The target is transcription elongation factor GreA from the Patescibacteria group: MSQYLSPEGLEKLKQELNDLKTATRKSIAERIEAAKALGDLSENAEYQEAKDAQSQNEARVAELEDIIRDAVLISGNYRTDIVDIGSTVEVDGNGAGRLSYKIVGSEEADPAGGKISNESPLGKAFLGKKIGDSVSVRTPGGTQEFVIRAIS

The starting design is a 90-residue minibinder: RRRRRSSFFQTVRLRLASRGDRSGFSLLYLLLWETFDLYRRRLRFFSRLRLRFEITVGDRVVVYDFPEFPGDTEELTVETIDRIVRRVRR

Co-folded model of the target and the binder:
């Protein structure tokens, strides 16, 4: 599945990947070697913690390599007539007033900060909508309704 | 047993104008639902995710600090959000 990223988000992930493949990997390897020098590995908590850190680091490396390989860059050429990935949508939130959401990829999402994932219930509900459209989002706690007022 | 894991710590800050803001509580629920959906997807790549919620209602702040992600399933997510919203209303 393709991951949508801003150019800035992509560079941030590349920097994280480089750090994990160099500094962090080296630090973990040093921890493992130091723990091995203490003797009996079967009862060595530091050795187990270092091996766990290694496993988690390599899993994140693999994840980042996949994300970066499959990334689809969101450029600055946003349509203003239909909501698409990268769009900022201004809405009236049925009693909640005027709200603004930006549709982003999941790695850049921050719903509390108004950046919603294209894969989330809210993001899916907005994608493809036009100015003037009503959007209804159902959760276990109820239904929230929006009307799209601007797309940029 | 103490484990040094790849930890991801995230503070989520949300604001409501007042406790009488019914539309605000529906929006709060939606934003919590969106946040748990996001981090449930991320959990498959971490052994540990700590979430802290700071929810401001007027001049009052309600804090929930979860050292382990509390929303592994939809059922747990609903239970957790219900607890958060009920406390914020009180």
């Amino acid at each position: 599945m393709s991951q949508y990223l801003s150019p800035e988000g992509l560079e941030k992930l590349k920097q994280e990947l480089n750090d994990l493949k160099t500094a962090t990997r080296k630090s973990i390897a040093e921890r493992i070697e130091a723990a091995k020098a203490l003797g009996d590995l079967s009862e060595n908590a530091e050795y187990q913690e270092a091996k766990d850190a290694q496993s988690q680091n390599e899993a994140r490396v693999a994840e980042l390599e996949d994300i970066i390989r499959d990334a689809v860059l969101i450029s600055g050429n946003y349509r203003t007539d239909i909501v698409d990935i990268g769009s900022t949508v201004e809405v009236d939130g049925n009693g909640a007033g005027r709200l603004s959401y930006k549709i982003v990829g999941s790695e850049e999402a921050d719903p509390a900060g108004g950046k919603i994932s294209n894969e989330s219930p809210l993001g899916k509900a907005f994608l493809g909508k036009k100015i003037g459209d009503s959007v209804s989002v159902r959760t276990p706690g109820g239904t929230q309704e929006f009307v799209i007022r601007a797309i940029s | 047993r103490r484990r040094r894991r790849s930890s991801f710590f995230q503070t989520v800050r949300l604001r409501l104008a007042s406790r009488g803001d019914r539309s605000g509580f529906s929006l709060l629920y939606l934003l919590l639902w969106e946040t748990f959906d996001l981090y449930r997807r991320r959990l498959r790549f971490f052994s540990r995710l700590r979430l802290r919620f700071e929810i401001t209602v007027g001049d009052r702040v309600v804090v929930y600090d979860f050292p382990e992600f509390p929303g592994d399933t939809e059922e747990l997510t609903v239970e957790t959000i219900d607890r958060i919203v009920r406390r914020v209303r009180r």

The binder's first helix lies across GreA's Pro111, Ser120, Leu122, Pro140 and Phe146, a largely nonpolar surface, and reaches toward its charged Arg60 and Glu63. Below, target residues are marked as such, and all others are the binder's. All structures and outcomes here are computed predictions, plausible but untested by experiment.

## Candidate 1

What do S7R, Q10R and D82N do to the starting design?

The modelled interface improves, making this the working design. Loop residue Arg7 now grazes target Gln56, Asn82 in the second helix grazes target Pro140, and Arg10 makes no lasting contact. The benefit may be indirect, since Trp33 gains contact with target Pro121 and a hydrogen bond to the backbone of target Arg138.

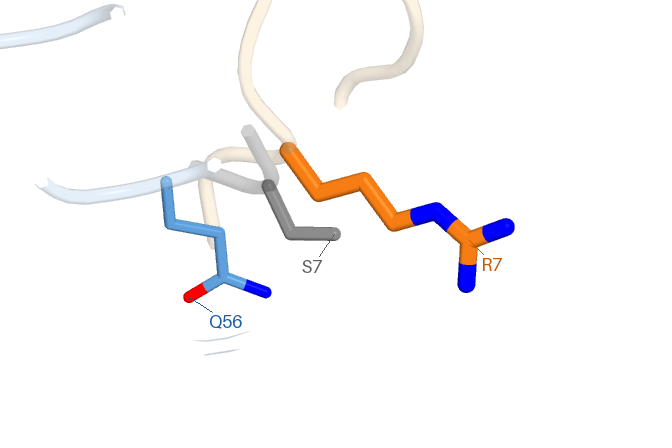
S7R near target Gln56, with the old binder overlaid on the new pose (old side chain gray, new orange, target residues blue). Each close-up shows one of several predicted models, with close polar atoms joined by dashes; only those that persist from model to model count as bonds in the text.

## Candidate 2

How does the working design respond to R5E, R13S, W33F and R41I?

Predicted affinity decreases sharply, and the binder cannot be reliably placed. Phenylalanine lacks the ring NH that Trp33 offers the backbone of target Arg138, which may contribute. Isoleucine likewise cannot keep Arg41's hydrogen bond to target Glu119.

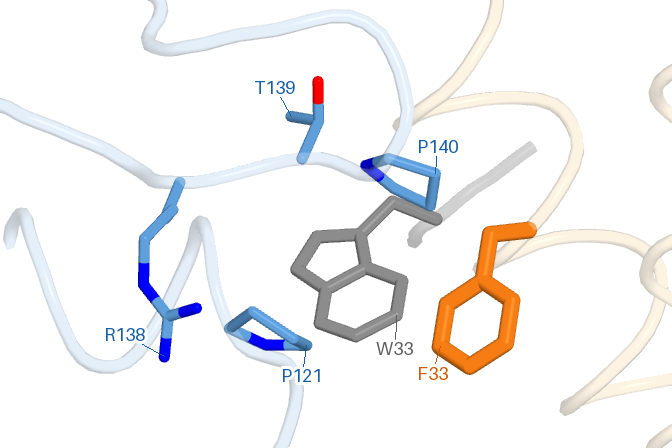
W33F beside target Pro121, Arg138, Thr139 and Pro140.

## Candidate 3

What follows from L31M, L38F and F45W in the first helix?

A large predicted loss follows, with no dependable pose. Leu31 rested against target Pro111, Leu38 against target Ser106 and Ala109, and Phe45 against target Glu63. The replacements may fit these surfaces poorly, though none is tested alone.

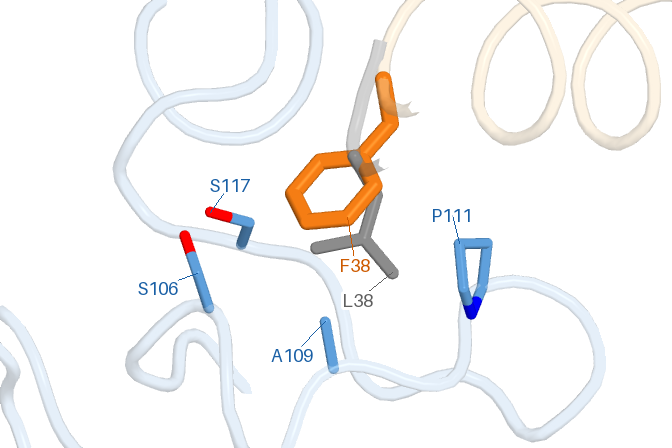
L38F with target Ser106, Ala109 and Pro111.

## Candidate 4

Do R7E, S23A and Y29W help or hurt?

The modelled interface deteriorates. Ala23 lacks the hydroxyl that bonded to the backbone of target Gly95. Trp29 reaches target Thr139, but Leu30 loses that contact and Trp33 lets go of target Pro121 and Arg138, suggesting that the larger ring disturbs its neighbors.

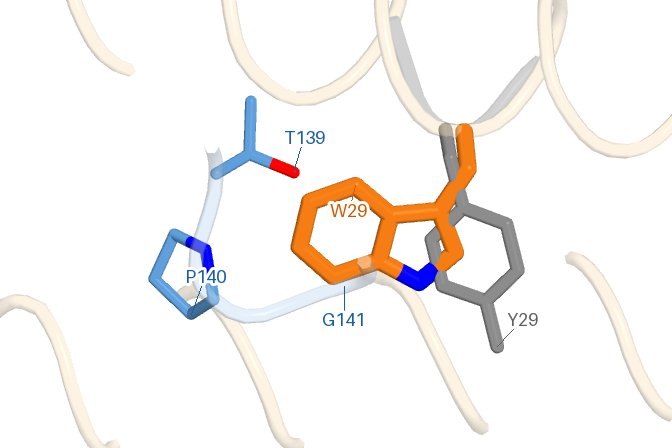
Y29W against target Thr139, Pro140 and Gly141.

## Candidate 5

What is the effect of L30W, E34Q, R41K and F46M?

They are predicted to destabilize the complex severely, leaving its arrangement uncertain. Tryptophan may be too large for Leu30's place against target Leu122, Thr139 and Phe146. Glutamine also removes the charge from Glu34, which hydrogen-bonded to target Ser120 and the backbone of target Leu122.

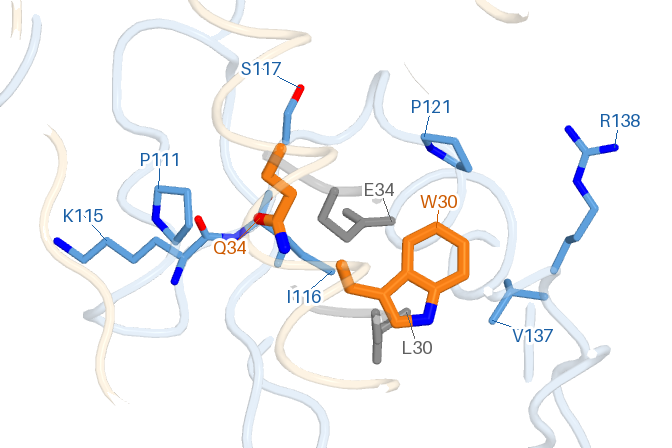
L30W and E34Q near target Pro111, Ile116, Pro121 and Val137.

## Candidate 6

How do R3Q, L14Y, L30F and T35K fare?

Predicted affinity decreases steeply, and no trustworthy pose emerges. A rigid ring again replaces Leu30, tyrosine enlarges strand residue 14 beside target Ala112, and lysine brings charge near target Pro111. Crowding of these nonpolar contacts is a plausible cause.

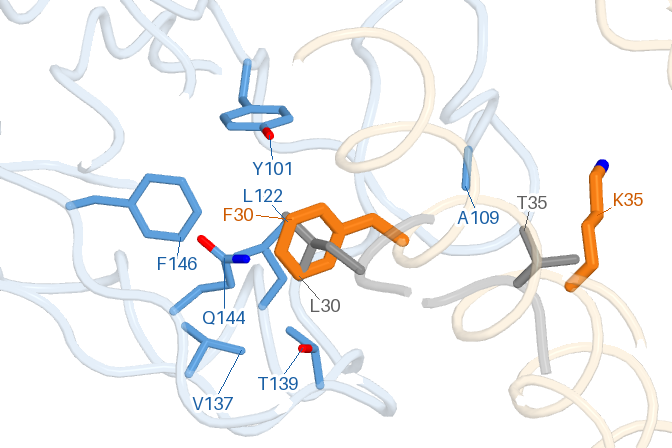
L30F and T35K with target Ala109, Leu122, Thr139 and Phe146.

## Candidate 7

What happens with L31I, E34A and R42I?

The predicted loss is large, and the binder's position is unresolved. Alanine cannot form Glu34's hydrogen bonds, nor can isoleucine form Arg42's salt bridges to target Glu63 and Glu107. Removing this polar anchoring probably contributes.

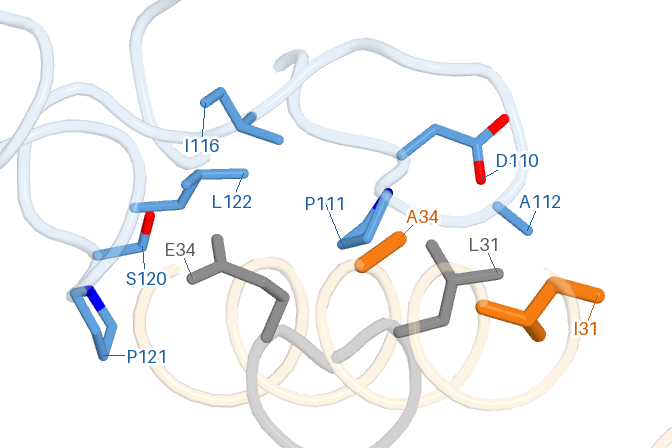
E34A and L31I overlaid on the earlier pose, near target Pro111, Ser120 and Leu122.

## Candidate 8

Where do S23E, E34Q and F46W lead?

The modelled interface deteriorates greatly. Gln34 still bonds to target Ser120 but not to the backbone of target Leu122, suggesting that this backbone NH prefers a carboxylate. Glu23 also loses serine's bond to target Gly95, and Trp46 only skims target Glu63, so the blame may be shared.

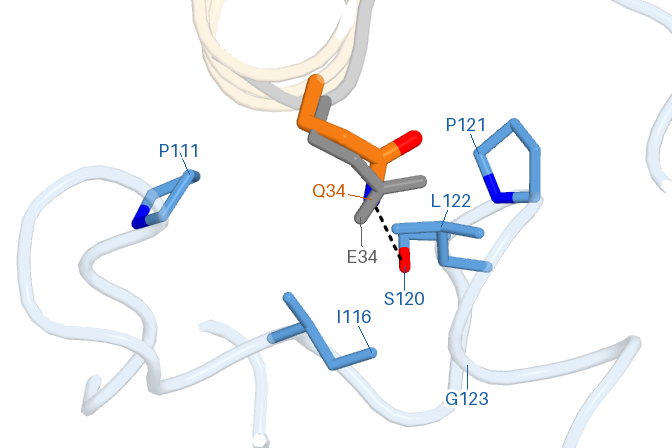
E34Q beside target Pro111, Ser120 and Leu122.

## Candidate 9

What comes of L30A, L38I, R42Y and F45M?

Predicted affinity decreases greatly, without a credible pose. Alanine is probably too short to fill Leu30's hydrophobic site, and neutral tyrosine cannot replace Arg42's charge pairing with target Glu63 and Glu107.

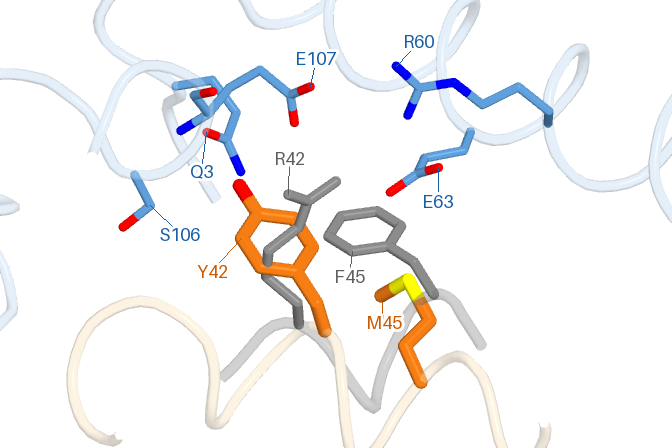
R42Y and F45M overlaid on the earlier pose, near target Arg60, Glu63 and Glu107.

## Candidate 10

How do D37V, L38Y and F45H affect the complex?

They are predicted to destabilize it strongly. Yet Val37 still meets target Pro121, His45 still meets target Glu63, and Tyr38 adds a hydrogen bond to the backbone of target Ser106. Packing against target Ala112 passes from Leu14 to Leu31, and Arg41 loosens against target Glu119, but the contacts hardly explain so large a loss.

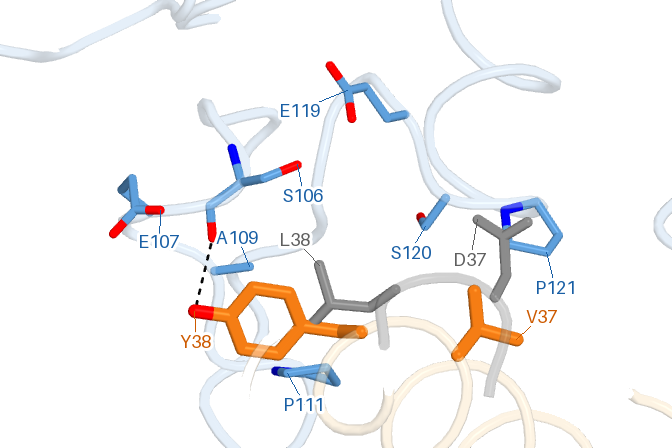
L38Y and D37V with target Ser106, Ala109 and Pro121.

## Candidate 11

What do E34I, T35Y, V78W and I81R bring?

They bring a large predicted loss and no reliable placement. Isoleucine cannot make Glu34's side-chain hydrogen bonds. In the second helix, bulky tryptophan and charged arginine may also suit target Pro140 less well than the compact, nonpolar Val78 and Ile81.

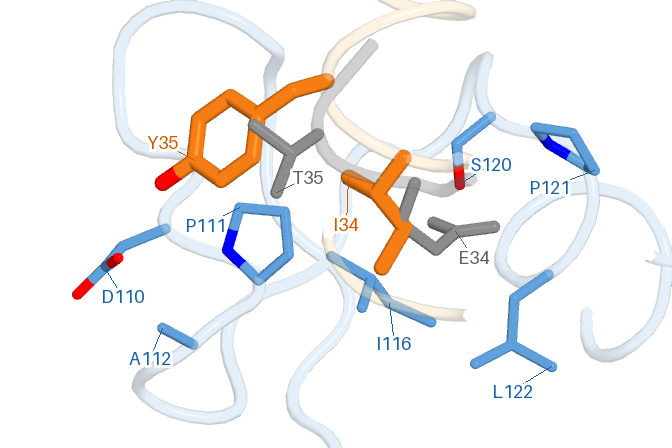
E34I and T35Y overlaid on the earlier pose, near target Pro111, Ser120 and Leu122.

## Candidate 12

Which way do S23H, L38I and R44L move predicted affinity?

It decreases sharply as the binder shifts. His23 bonds to the backbone of target Asn94 instead of Gly95, and Ile38 trades target Ser106 for Pro111. Trp33 and Asp37 both leave target Pro121, and Trp33 loses its hydrogen bond, which may outweigh the contacts gained.

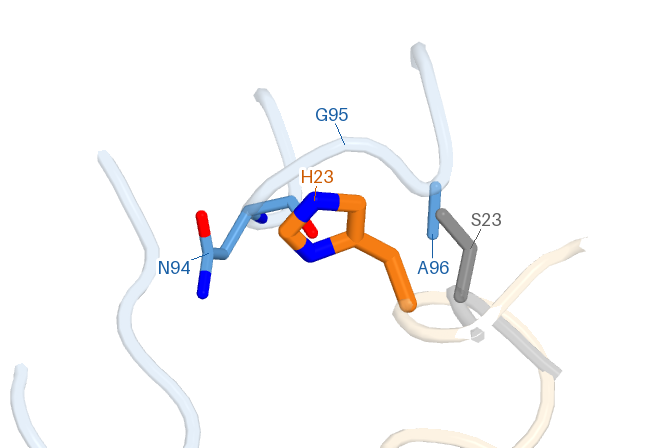
S23H beside target Asn94, Gly95 and Ala96.

## Candidate 13

What results from R5Q, Y29F and D37E?

The modelled interface deteriorates severely, and the pose changes. Phe29 keeps target Gly141 but loses target Pro140, while Glu37 stays against target Pro121. Leu30 parts from target Thr139 and Trp33 loses its bond to target Arg138, so a looser hold on this loop may be responsible.

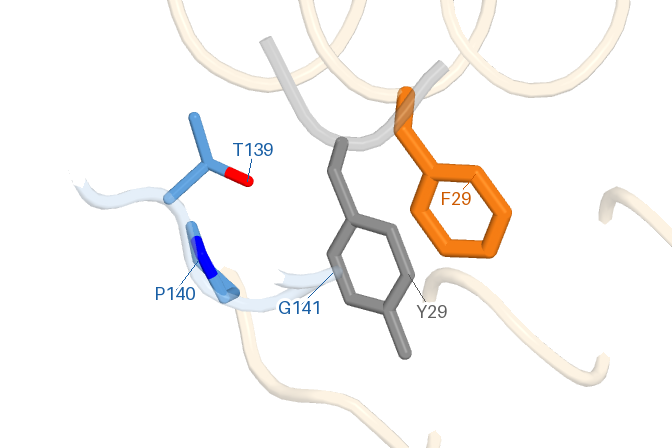
Y29F against target Thr139, Pro140 and Gly141.

## Candidate 14

How does the design fare with R3W, D37F, R41S and R42G?

Predicted affinity is essentially unchanged, and the mutations are not kept. In a shifted pose, Phe37 spreads across target Glu119, Ser120 and Pro121, while Ser41 and Gly42 give up the arginines' hydrogen bond and salt bridges. The added packing and the removal of nearby like charges may offset those losses.

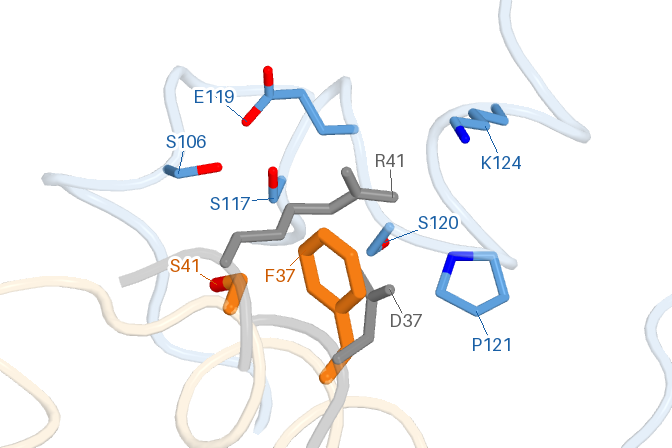
D37F and R41S with target Glu119, Ser120, Pro121 and Lys124.

## Candidate 15

What happens with R15K, S23R, L31I and R41E?

Predicted affinity increases, and this becomes the working design. Ile31 extends its contact from target Pro111 to Ala112, and Arg23 lies against target Gly95 and Ala96 without serine's hydrogen bond. Neither Lys15 nor Glu41 holds a contact, but replacing Arg41 may relieve repulsion from target Lys124. Phe45 leaves target Glu63, while Phe46 gains target Gln56 and Ala59 and Arg48 meets target Asp52. No single mutation can take the credit.

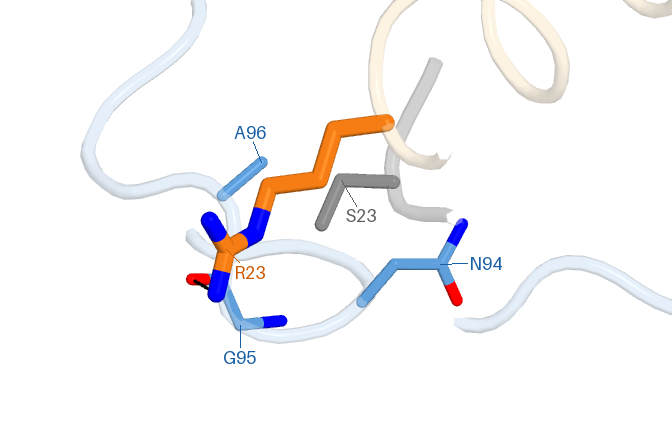
S23R beside target Asn94, Gly95 and Ala96.

## Candidate 16

What do L30G, D37W and R48H do to this working design?

The modelled interface deteriorates. Trp37 covers target Glu119 through Pro121, but Gly30 abandons target Leu122 and Phe146 and may weaken the helix. His48 swaps a salt bridge with target Asp52 for a hydrogen bond to target Gln56. These losses probably outweigh the broader contact at position 37.

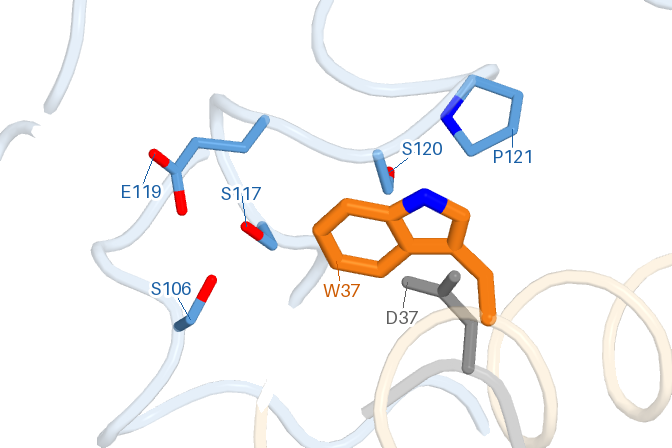
D37W with target Glu119, Ser120 and Pro121.

## What the target favors

Candidate 15 is the best design overall, carrying S7R, Q10R, R15K, S23R, L31I, R41E and D82N: RRRRRSRFFRTVRLKLASRGDRRGFSLLYLILWETFDLYRERLRFFSRLRLRFEITVGDRVVVYDFPEFPGDTEELTVETINRIVRRVRR

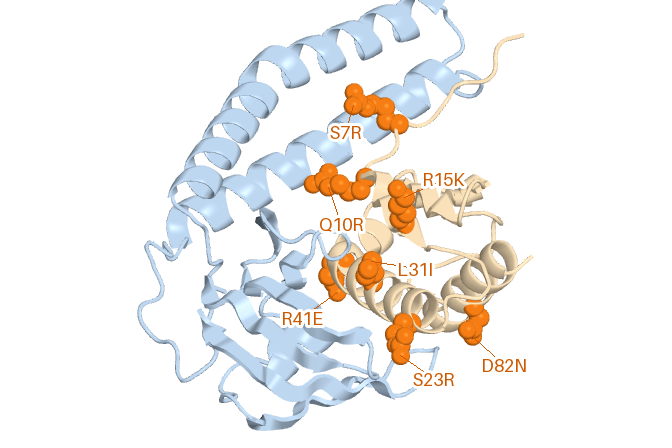
The final complex, with the target pale blue, the binder pale orange and side chains changed from the start as orange spheres.

The predictions favor an interface carried by the first helix. Position 30 suits a medium aliphatic side chain against target Leu122 and Phe146, position 33 a tryptophan that bonds to the backbone of target Arg138, and position 34 a glutamate that bonds to target Ser120 and Leu122. Every candidate altering one of these positions shows a predicted loss, although each also carries other mutations.

Around this core, the predictions favor Ile31 and Leu38 near target Pro111, and Tyr29, Val78 and Ile81 around target Pro140. Arg42 and Arg48 pair with the target's acidic residues, though losing Arg42 can apparently be compensated, and position 41 needs no positive charge. The changes to avoid appear to be aromatic or tiny residues at position 30, loss of the carboxylate at 34, aromatic or beta-branched residues at 38, and mutations that pull Trp33 from its backbone partner.